# Mutations in a nanobody designed against hydroxymyristoyl-ACP dehydratase

The target was hydroxymyristoyl-ACP dehydratase from Xanthocytophaga.

Target sequence: MLINNLYTILQFEHQEKIEVSAQINVSHPIFKGHFPSMPILPGVCMVQLVKELIEEVHPHQTLLTHAGNIKFLSVINPEINDKVKVTIEIRNSDTNTITFTSSISQDQTIVFKFTGQLQNI

Starting nanobody, numbered sequentially along the chain: QVQLQESGGGSVQAGGSLKLSCAASGRTFSRHTIGWFRQAPGQDREFVATINHDGSTNYADSVKGRFTISRDNAKNTGYLQMNSLKPEDTAVYYCAATLVTDATTAGQYHYWGQGTQVTVSS

None of these binders was made or assayed, and all structures and effects on binding are computed predictions.

## Round 1: tyrosine in place of His110

The predicted effect of tyrosine in place of His110, in the binder's CDR3, was to strengthen binding. The histidine had packed against Phe12, on a target strand. The tyrosine kept that contact and also reached the target's helical Glu56, packing against it and forming a hydrogen bond. The neighboring binder residue Tyr111 lost its hydrogen bond to the Glu56 side chain but still bonded to the backbone. The longer side chain probably helped by spanning strand and helix. This variant became the current lead.

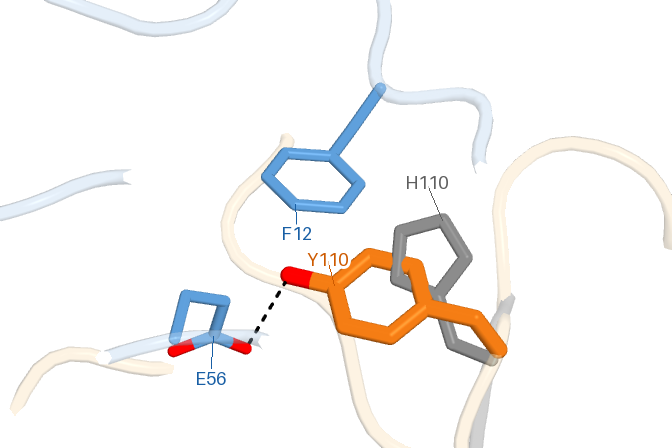
Tyrosine in place of His110 near target Phe12 and Glu56, with the old side chain in gray, the new one in orange and target residues in blue. Here and below, any dashes link polar atoms that lie close in one sampled model; the text follows the consensus of the predictions, so the two can differ.

## Round 2: valine in place of Leu99

The variant with valine in place of Leu99, in CDR3, was predicted to bind far worse than the current lead. The leucine had rested against target Ile3, Ile9 and Glu56, linking a loop, a strand and a helix. With valine, no reliable binding arrangement emerged. Valine is also hydrophobic but is one carbon smaller, so it may have been too short to fill this space. Leu99 was retained.

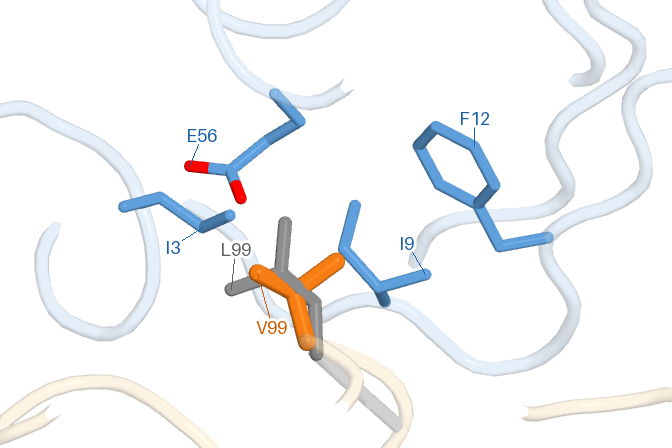
Valine in place of Leu99, shown with target Ile3, Ile9, Phe12 and Glu56.

## Round 3: isoleucine in place of Val100 and aspartate in place of Tyr110

Isoleucine in place of Val100 with aspartate in place of Tyr110 amounted to a large predicted loss for binding. Val100 had lain against the target strand at Leu10 and Gln11, while Tyr110 had contacted Phe12 and Glu56. The variant could not be placed on the target with confidence. Aspartate would remove a large packing surface and bring a negative charge close to Glu56, a plausible cause, although the isoleucine may also have contributed. Neither mutation was kept.

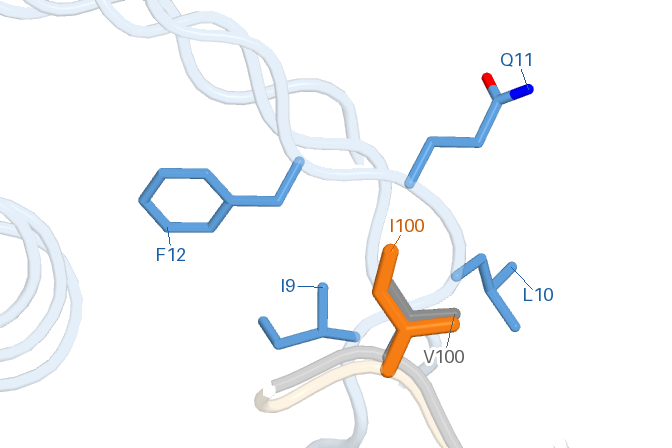
Isoleucine in place of Val100, shown with target Ile9, Leu10, Gln11 and Phe12.

## Round 4: leucine in place of Val100, valine in place of Thr101 and isoleucine in place of Tyr110

Together, leucine in place of Val100, valine in place of Thr101 and isoleucine in place of Tyr110 sharply weakened predicted binding. No dependable complex was obtained. In the current lead, Thr101 only grazed target Asn4 and Ile9, whereas the other two CDR3 positions made firmer contacts. Leucine might have fitted poorly against target Leu10 and Gln11, and isoleucine might not have reached both Phe12 and Glu56. The individual effects could not be separated, and the set was discarded.

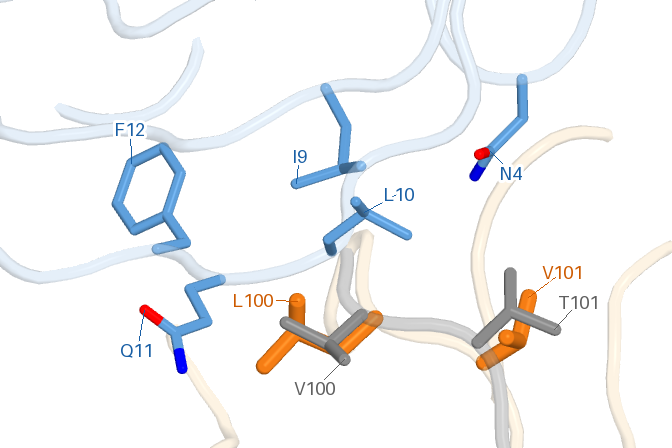
Leucine in place of Val100 and valine in place of Thr101, shown with target Asn4, Ile9, Leu10, Gln11 and Phe12.

## Round 5: glutamate in place of Arg27

With glutamate in place of Arg27, in CDR1, the nanobody was modelled as a far poorer binder than the current lead. The arginine had formed a salt bridge with target Glu56, hydrogen-bonded to its backbone and packed against Glu56 and Pro59. The glutamate variant had no credible bound position. Reversing the charge would replace attraction with repulsion and remove the hydrogen-bond donor, which probably explains the result. Arg27 stayed.

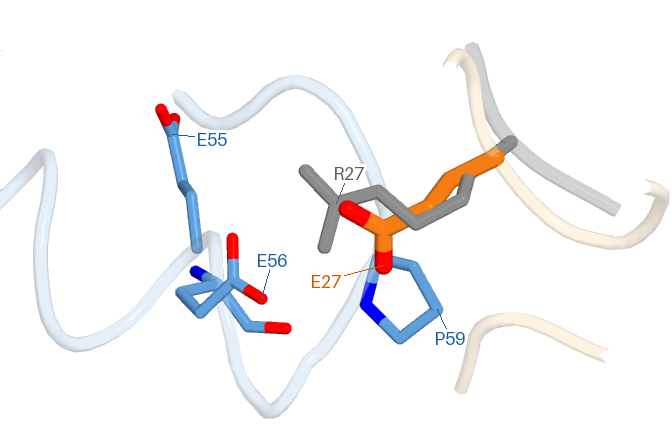
Glutamate in place of Arg27, shown with target Glu55, Glu56 and Pro59.

## Round 6: tyrosine in place of Arg31, isoleucine in place of Leu99 and tyrosine in place of Val100

The combination of tyrosine in place of Arg31, isoleucine in place of Leu99 and tyrosine in place of Val100 was a major loss for predicted binding. Arg31, in CDR1, had touched target Met1 and bonded to Asn4 through its own backbone. Leu99 and Val100 had covered target Ile3, Glu56 and the strand from Ile9 to Gln11. The variant's placement was too uncertain to assign new contacts. The added aromatic rings may have been hard to accommodate, but this round singled out no mutation. The current lead was unchanged.

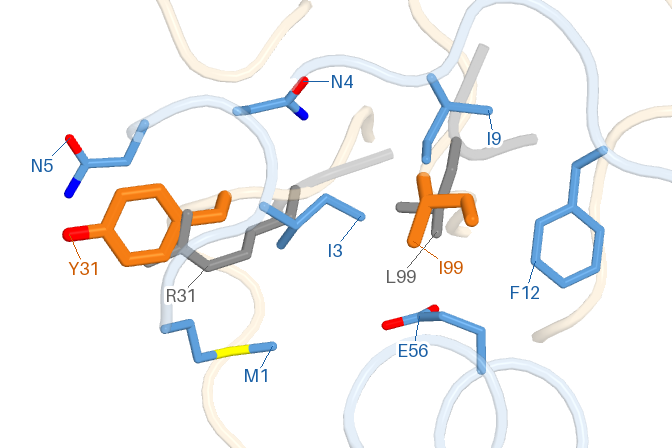
Isoleucine in place of Leu99 and tyrosine in place of Arg31, shown with target Met1, Ile3, Asn4, Asn5, Ile9, Phe12 and Glu56.

## Round 7: asparagine in place of His32 and phenylalanine in place of Tyr111

Asparagine in place of His32 and phenylalanine in place of Tyr111 jointly caused a steep fall in predicted binding. Both original residues had engaged target Glu56. His32, in CDR1, packed against it and hydrogen-bonded to it, and Tyr111 bonded to its backbone. No trustworthy complex was found for the variant. Phenylalanine lacks the tyrosine hydroxyl and asparagine is smaller than histidine, so either could have disrupted the polar network around Glu56. Both were rejected.

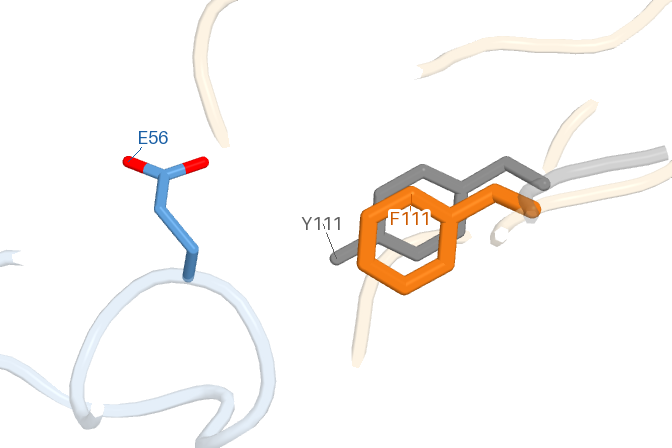
Phenylalanine in place of Tyr111, shown with target Glu56.

## Round 8: isoleucine in place of Leu99 and valine in place of Thr101

The variant carrying isoleucine in place of Leu99 and valine in place of Thr101 was predicted to be a better binder than the current lead. Ile99 preserved the contacts with target Ile3, Ile9 and Glu56 and added Phe12. Where the threonine had only brushed the surface, Val101 packed against target Thr8 and formed a backbone-to-backbone hydrogen bond with Ile9. Elsewhere in the binder, His53 gained a hydrogen bond to target Asn4, and Arg27 stopped packing against Glu56 while keeping its salt bridge.

Both new side chains are hydrophobic and beta-branched, which favors an extended backbone and may have helped CDR3 lie along the target strand. Credit could not be divided between them, and both were carried forward. Each had appeared in an earlier unfavorable combination, showing that a combined result is a poor guide to its parts.

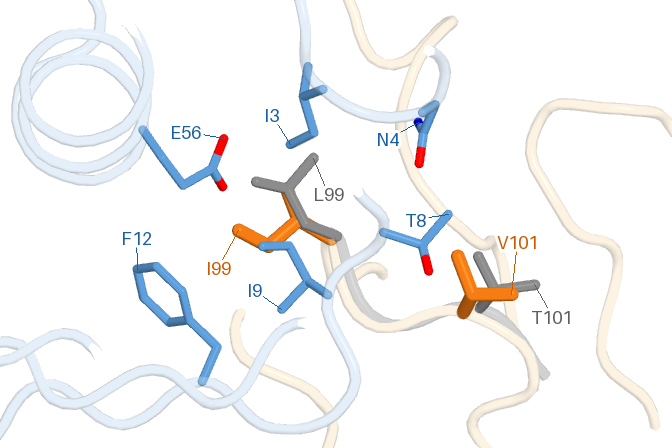
Isoleucine in place of Leu99 and valine in place of Thr101, shown with target Ile3, Asn4, Thr8, Ile9, Phe12 and Glu56.

## Round 9: tyrosine in place of Arg27

Tyrosine in place of Arg27 was a large loss for binding in the model. The arginine's salt bridge and backbone hydrogen bond with target Glu56 disappeared, as did its packing against Pro59, and the tyrosine made only glancing contact with Glu56. Binder Arg31 picked up a salt bridge to Glu56, evidently without compensating. Together with the glutamate result, this suggested that position 27 needed a long, positively charged donor. Arg27 was kept.

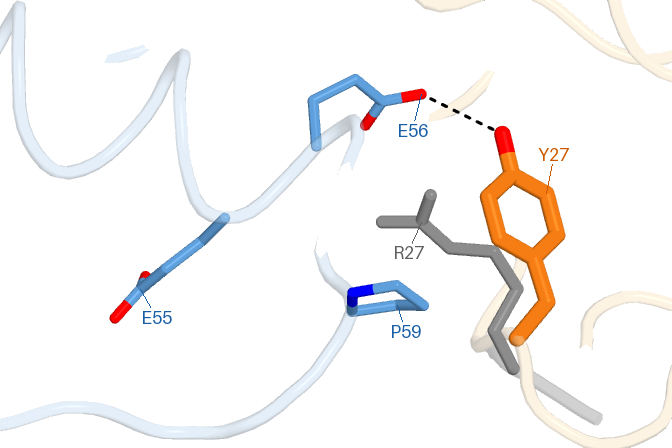
Tyrosine in place of Arg27, shown with target Glu55, Glu56 and Pro59.

## Round 10: tyrosine in place of His53

Placing tyrosine in place of His53, in CDR2, strengthened predicted binding. The histidine had both packed against and hydrogen-bonded to Asn4, in a target loop. The tyrosine retained only the packing, so the contacts did not explain the gain. Its larger ring may have covered the loop better, and an exposed hydrogen bond can be worth little when water competes for it. Tyr53 joined the current lead.

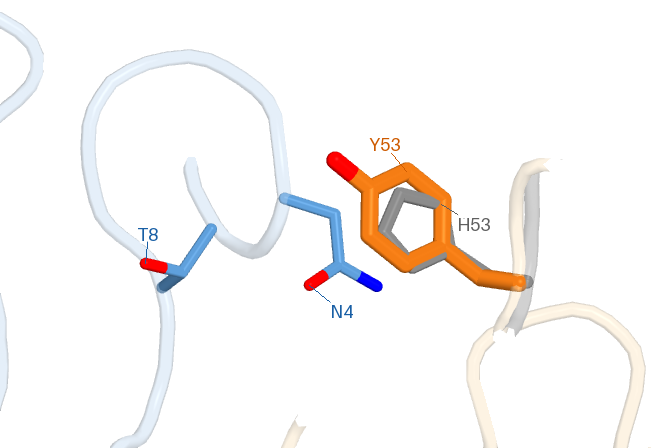
Tyrosine in place of His53, shown with target Asn4 and Thr8.

## Round 11: tyrosine in place of Arg27 and lysine in place of Ile99

The variant with tyrosine in place of Arg27 and lysine in place of Ile99 was expected to bind far worse than the current lead. Arg27 had engaged target Glu56 and Pro59, and Ile99 had sat among Ile3, Ile9, Phe12 and Glu56. No convincing bound arrangement remained. Lysine could in principle pair with Glu56, but it would put a charge in largely hydrophobic surroundings. Because Tyr27 alone had already been very unfavorable, the lysine's own effect was unresolved. Neither was adopted.

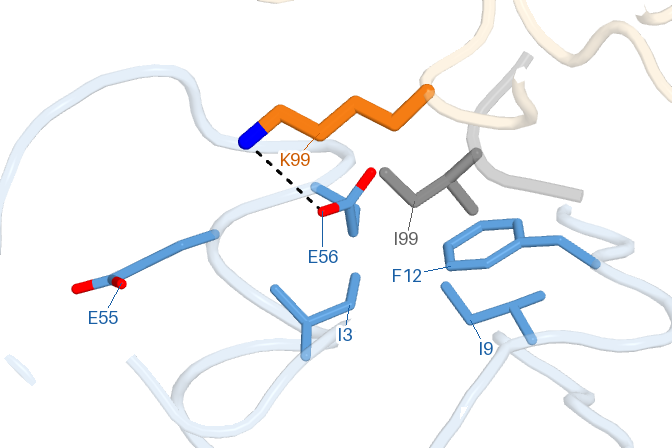
Lysine in place of Ile99, shown with target Ile3, Ile9, Phe12, Glu55 and Glu56.

## Round 12: leucine in place of Gly26

Leucine in place of Gly26, in CDR1, was a loss for predicted binding. Neither residue made lasting contact with the target. However, the adjacent Arg27 lost its salt bridge and backbone hydrogen bond with target Glu56, and binder Val100 lost a contact it had been making with target Ile9. Glycine permits backbone angles that leucine disfavors, so it may have been needed to position Arg27. Gly26 was retained.

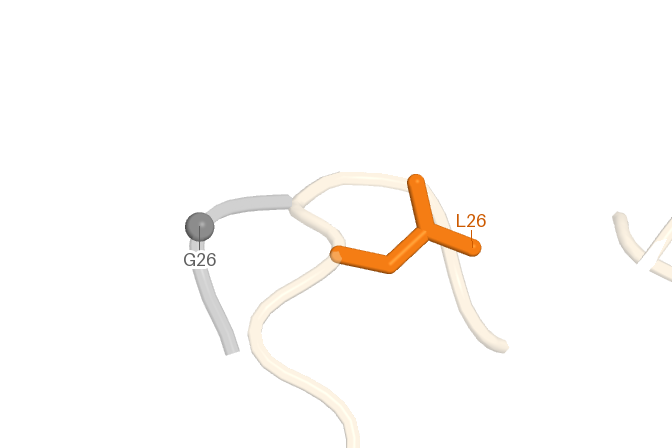
Leucine in place of Gly26, with the old binder superimposed on the new pose and no target residue close enough to draw.

## Round 13: tyrosine in place of Arg31

On its own, tyrosine in place of Arg31 greatly weakened predicted binding. Like the arginine, it packed against target Met1 and bonded to Asn4 through its backbone, so the contacts offered no explanation. The rigid ring may have suited this position poorly, and it could have contributed to the outcome of round 6. The mutation was not kept.

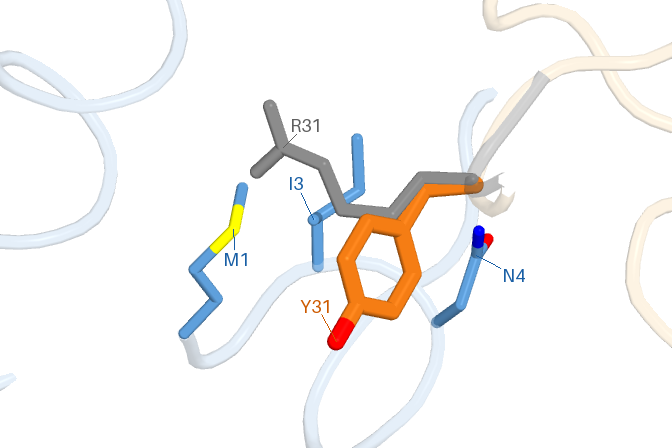
Tyrosine in place of Arg31, shown with target Met1, Ile3 and Asn4.

## Round 14: tyrosine in place of Asn58

With tyrosine in place of Asn58, in CDR2, the nanobody was predicted to bind about as well as the current lead. Neither side chain touched the target consistently, so the added aromatic surface presumably had nothing to pack against. Asn58 remained.

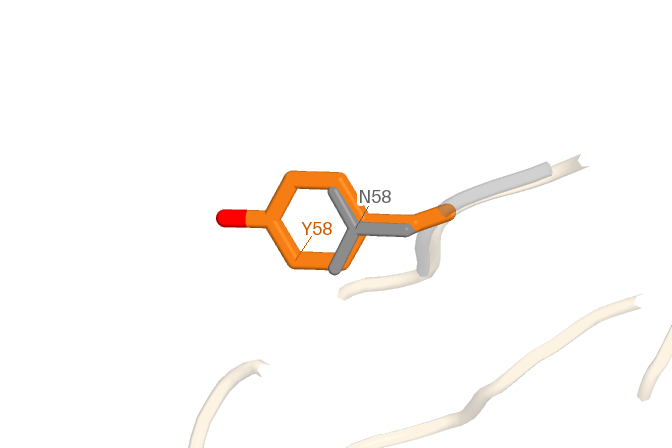
Tyrosine in place of Asn58, with no target residue close enough to draw.

## Round 15: valine in place of Arg31, glycine in place of Asn52 and methionine in place of Tyr110

Valine in place of Arg31, glycine in place of Asn52 and methionine in place of Tyr110 together were a gain for predicted binding. Val31 kept the contact with target Met1 and the backbone hydrogen bond to Asn4, and added packing against Ile3. Position 52, in CDR2, made no persistent contact before or after. Met110 gave up the tyrosine's hydrogen bond to target Glu56 but packed against both Phe12 and Glu56. Binder Tyr111 regained its bond to the Glu56 side chain, while Val100 lost contact with target Ile9.

A compact hydrophobic residue plausibly suited Met1 and Ile3, and the flexible methionine may have spanned strand and helix without competing with Tyr111. No mutation could be credited individually, and all three were carried forward.

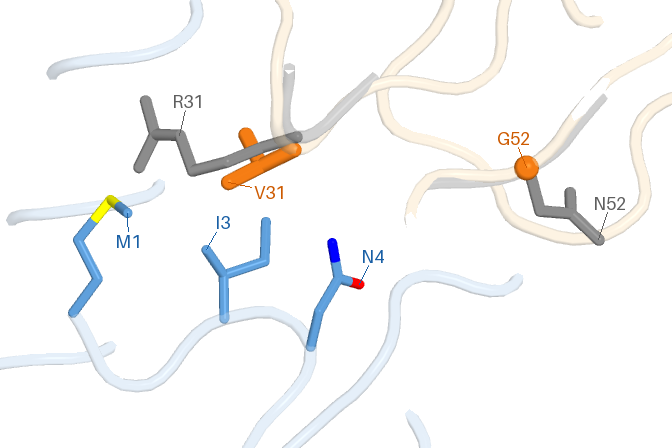
Valine in place of Arg31 and glycine in place of Asn52, shown with target Met1, Ile3 and Asn4.

## Final design

The round 15 variant was the best overall. It differed from the start by Val31, Gly52, Tyr53, Ile99, Val101 and Met110, and it was predicted to bind far better, through a confidently modelled interface.

Final sequence: QVQLQESGGGSVQAGGSLKLSCAASGRTFSVHTIGWFRQAPGQDREFVATIGYDGSTNYADSVKGRFTISRDNAKNTGYLQMNSLKPEDTAVYYCAATIVVDATTAGQYMYWGQGTQVTVSS

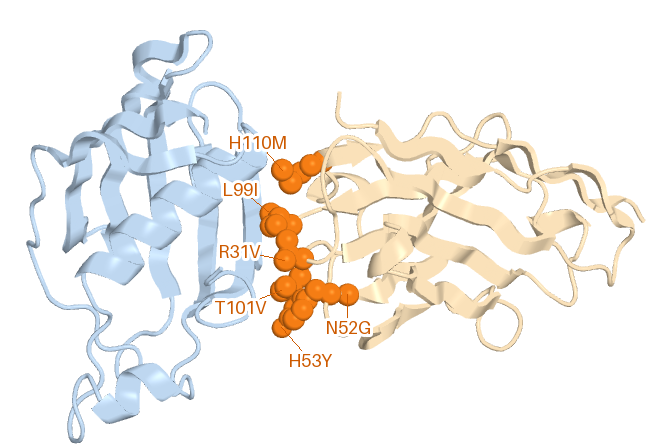
The final complex, with the target in pale blue, the binder in pale orange and side chains that differ from the start as orange spheres.

## What the predictions favor for this target

The predictions favored a polar network around target Glu56, supplied by binder Arg27, His32 and Tyr111. Arginine at position 27 had the most direct support, and the preceding Gly26 appeared to help position it.

Beside this network, they favored hydrophobic packing. Binder position 99 suited leucine or isoleucine against target Ile3, Ile9, Phe12 and Glu56. Valines at 100 and 101 lay along the target strand from Thr8 to Gln11, and position 110 suited a long, uncharged side chain, tyrosine or methionine, reaching Phe12 and Glu56. At the target's N-terminal loop, the best design placed valine at 31 against Met1 and Ile3, and tyrosine at 53 against Asn4.

The predictions argued against glutamate or tyrosine at 27, leucine at 26, tyrosine at 31 and shortening position 99 to valine. Larger residues at 100, lysine at 99, aspartate or isoleucine at 110, and replacements of His32 and Tyr111 appeared only in unfavorable combinations, so the case against each was weaker. Adding an aromatic ring at 58, away from the interface, brought no predicted benefit.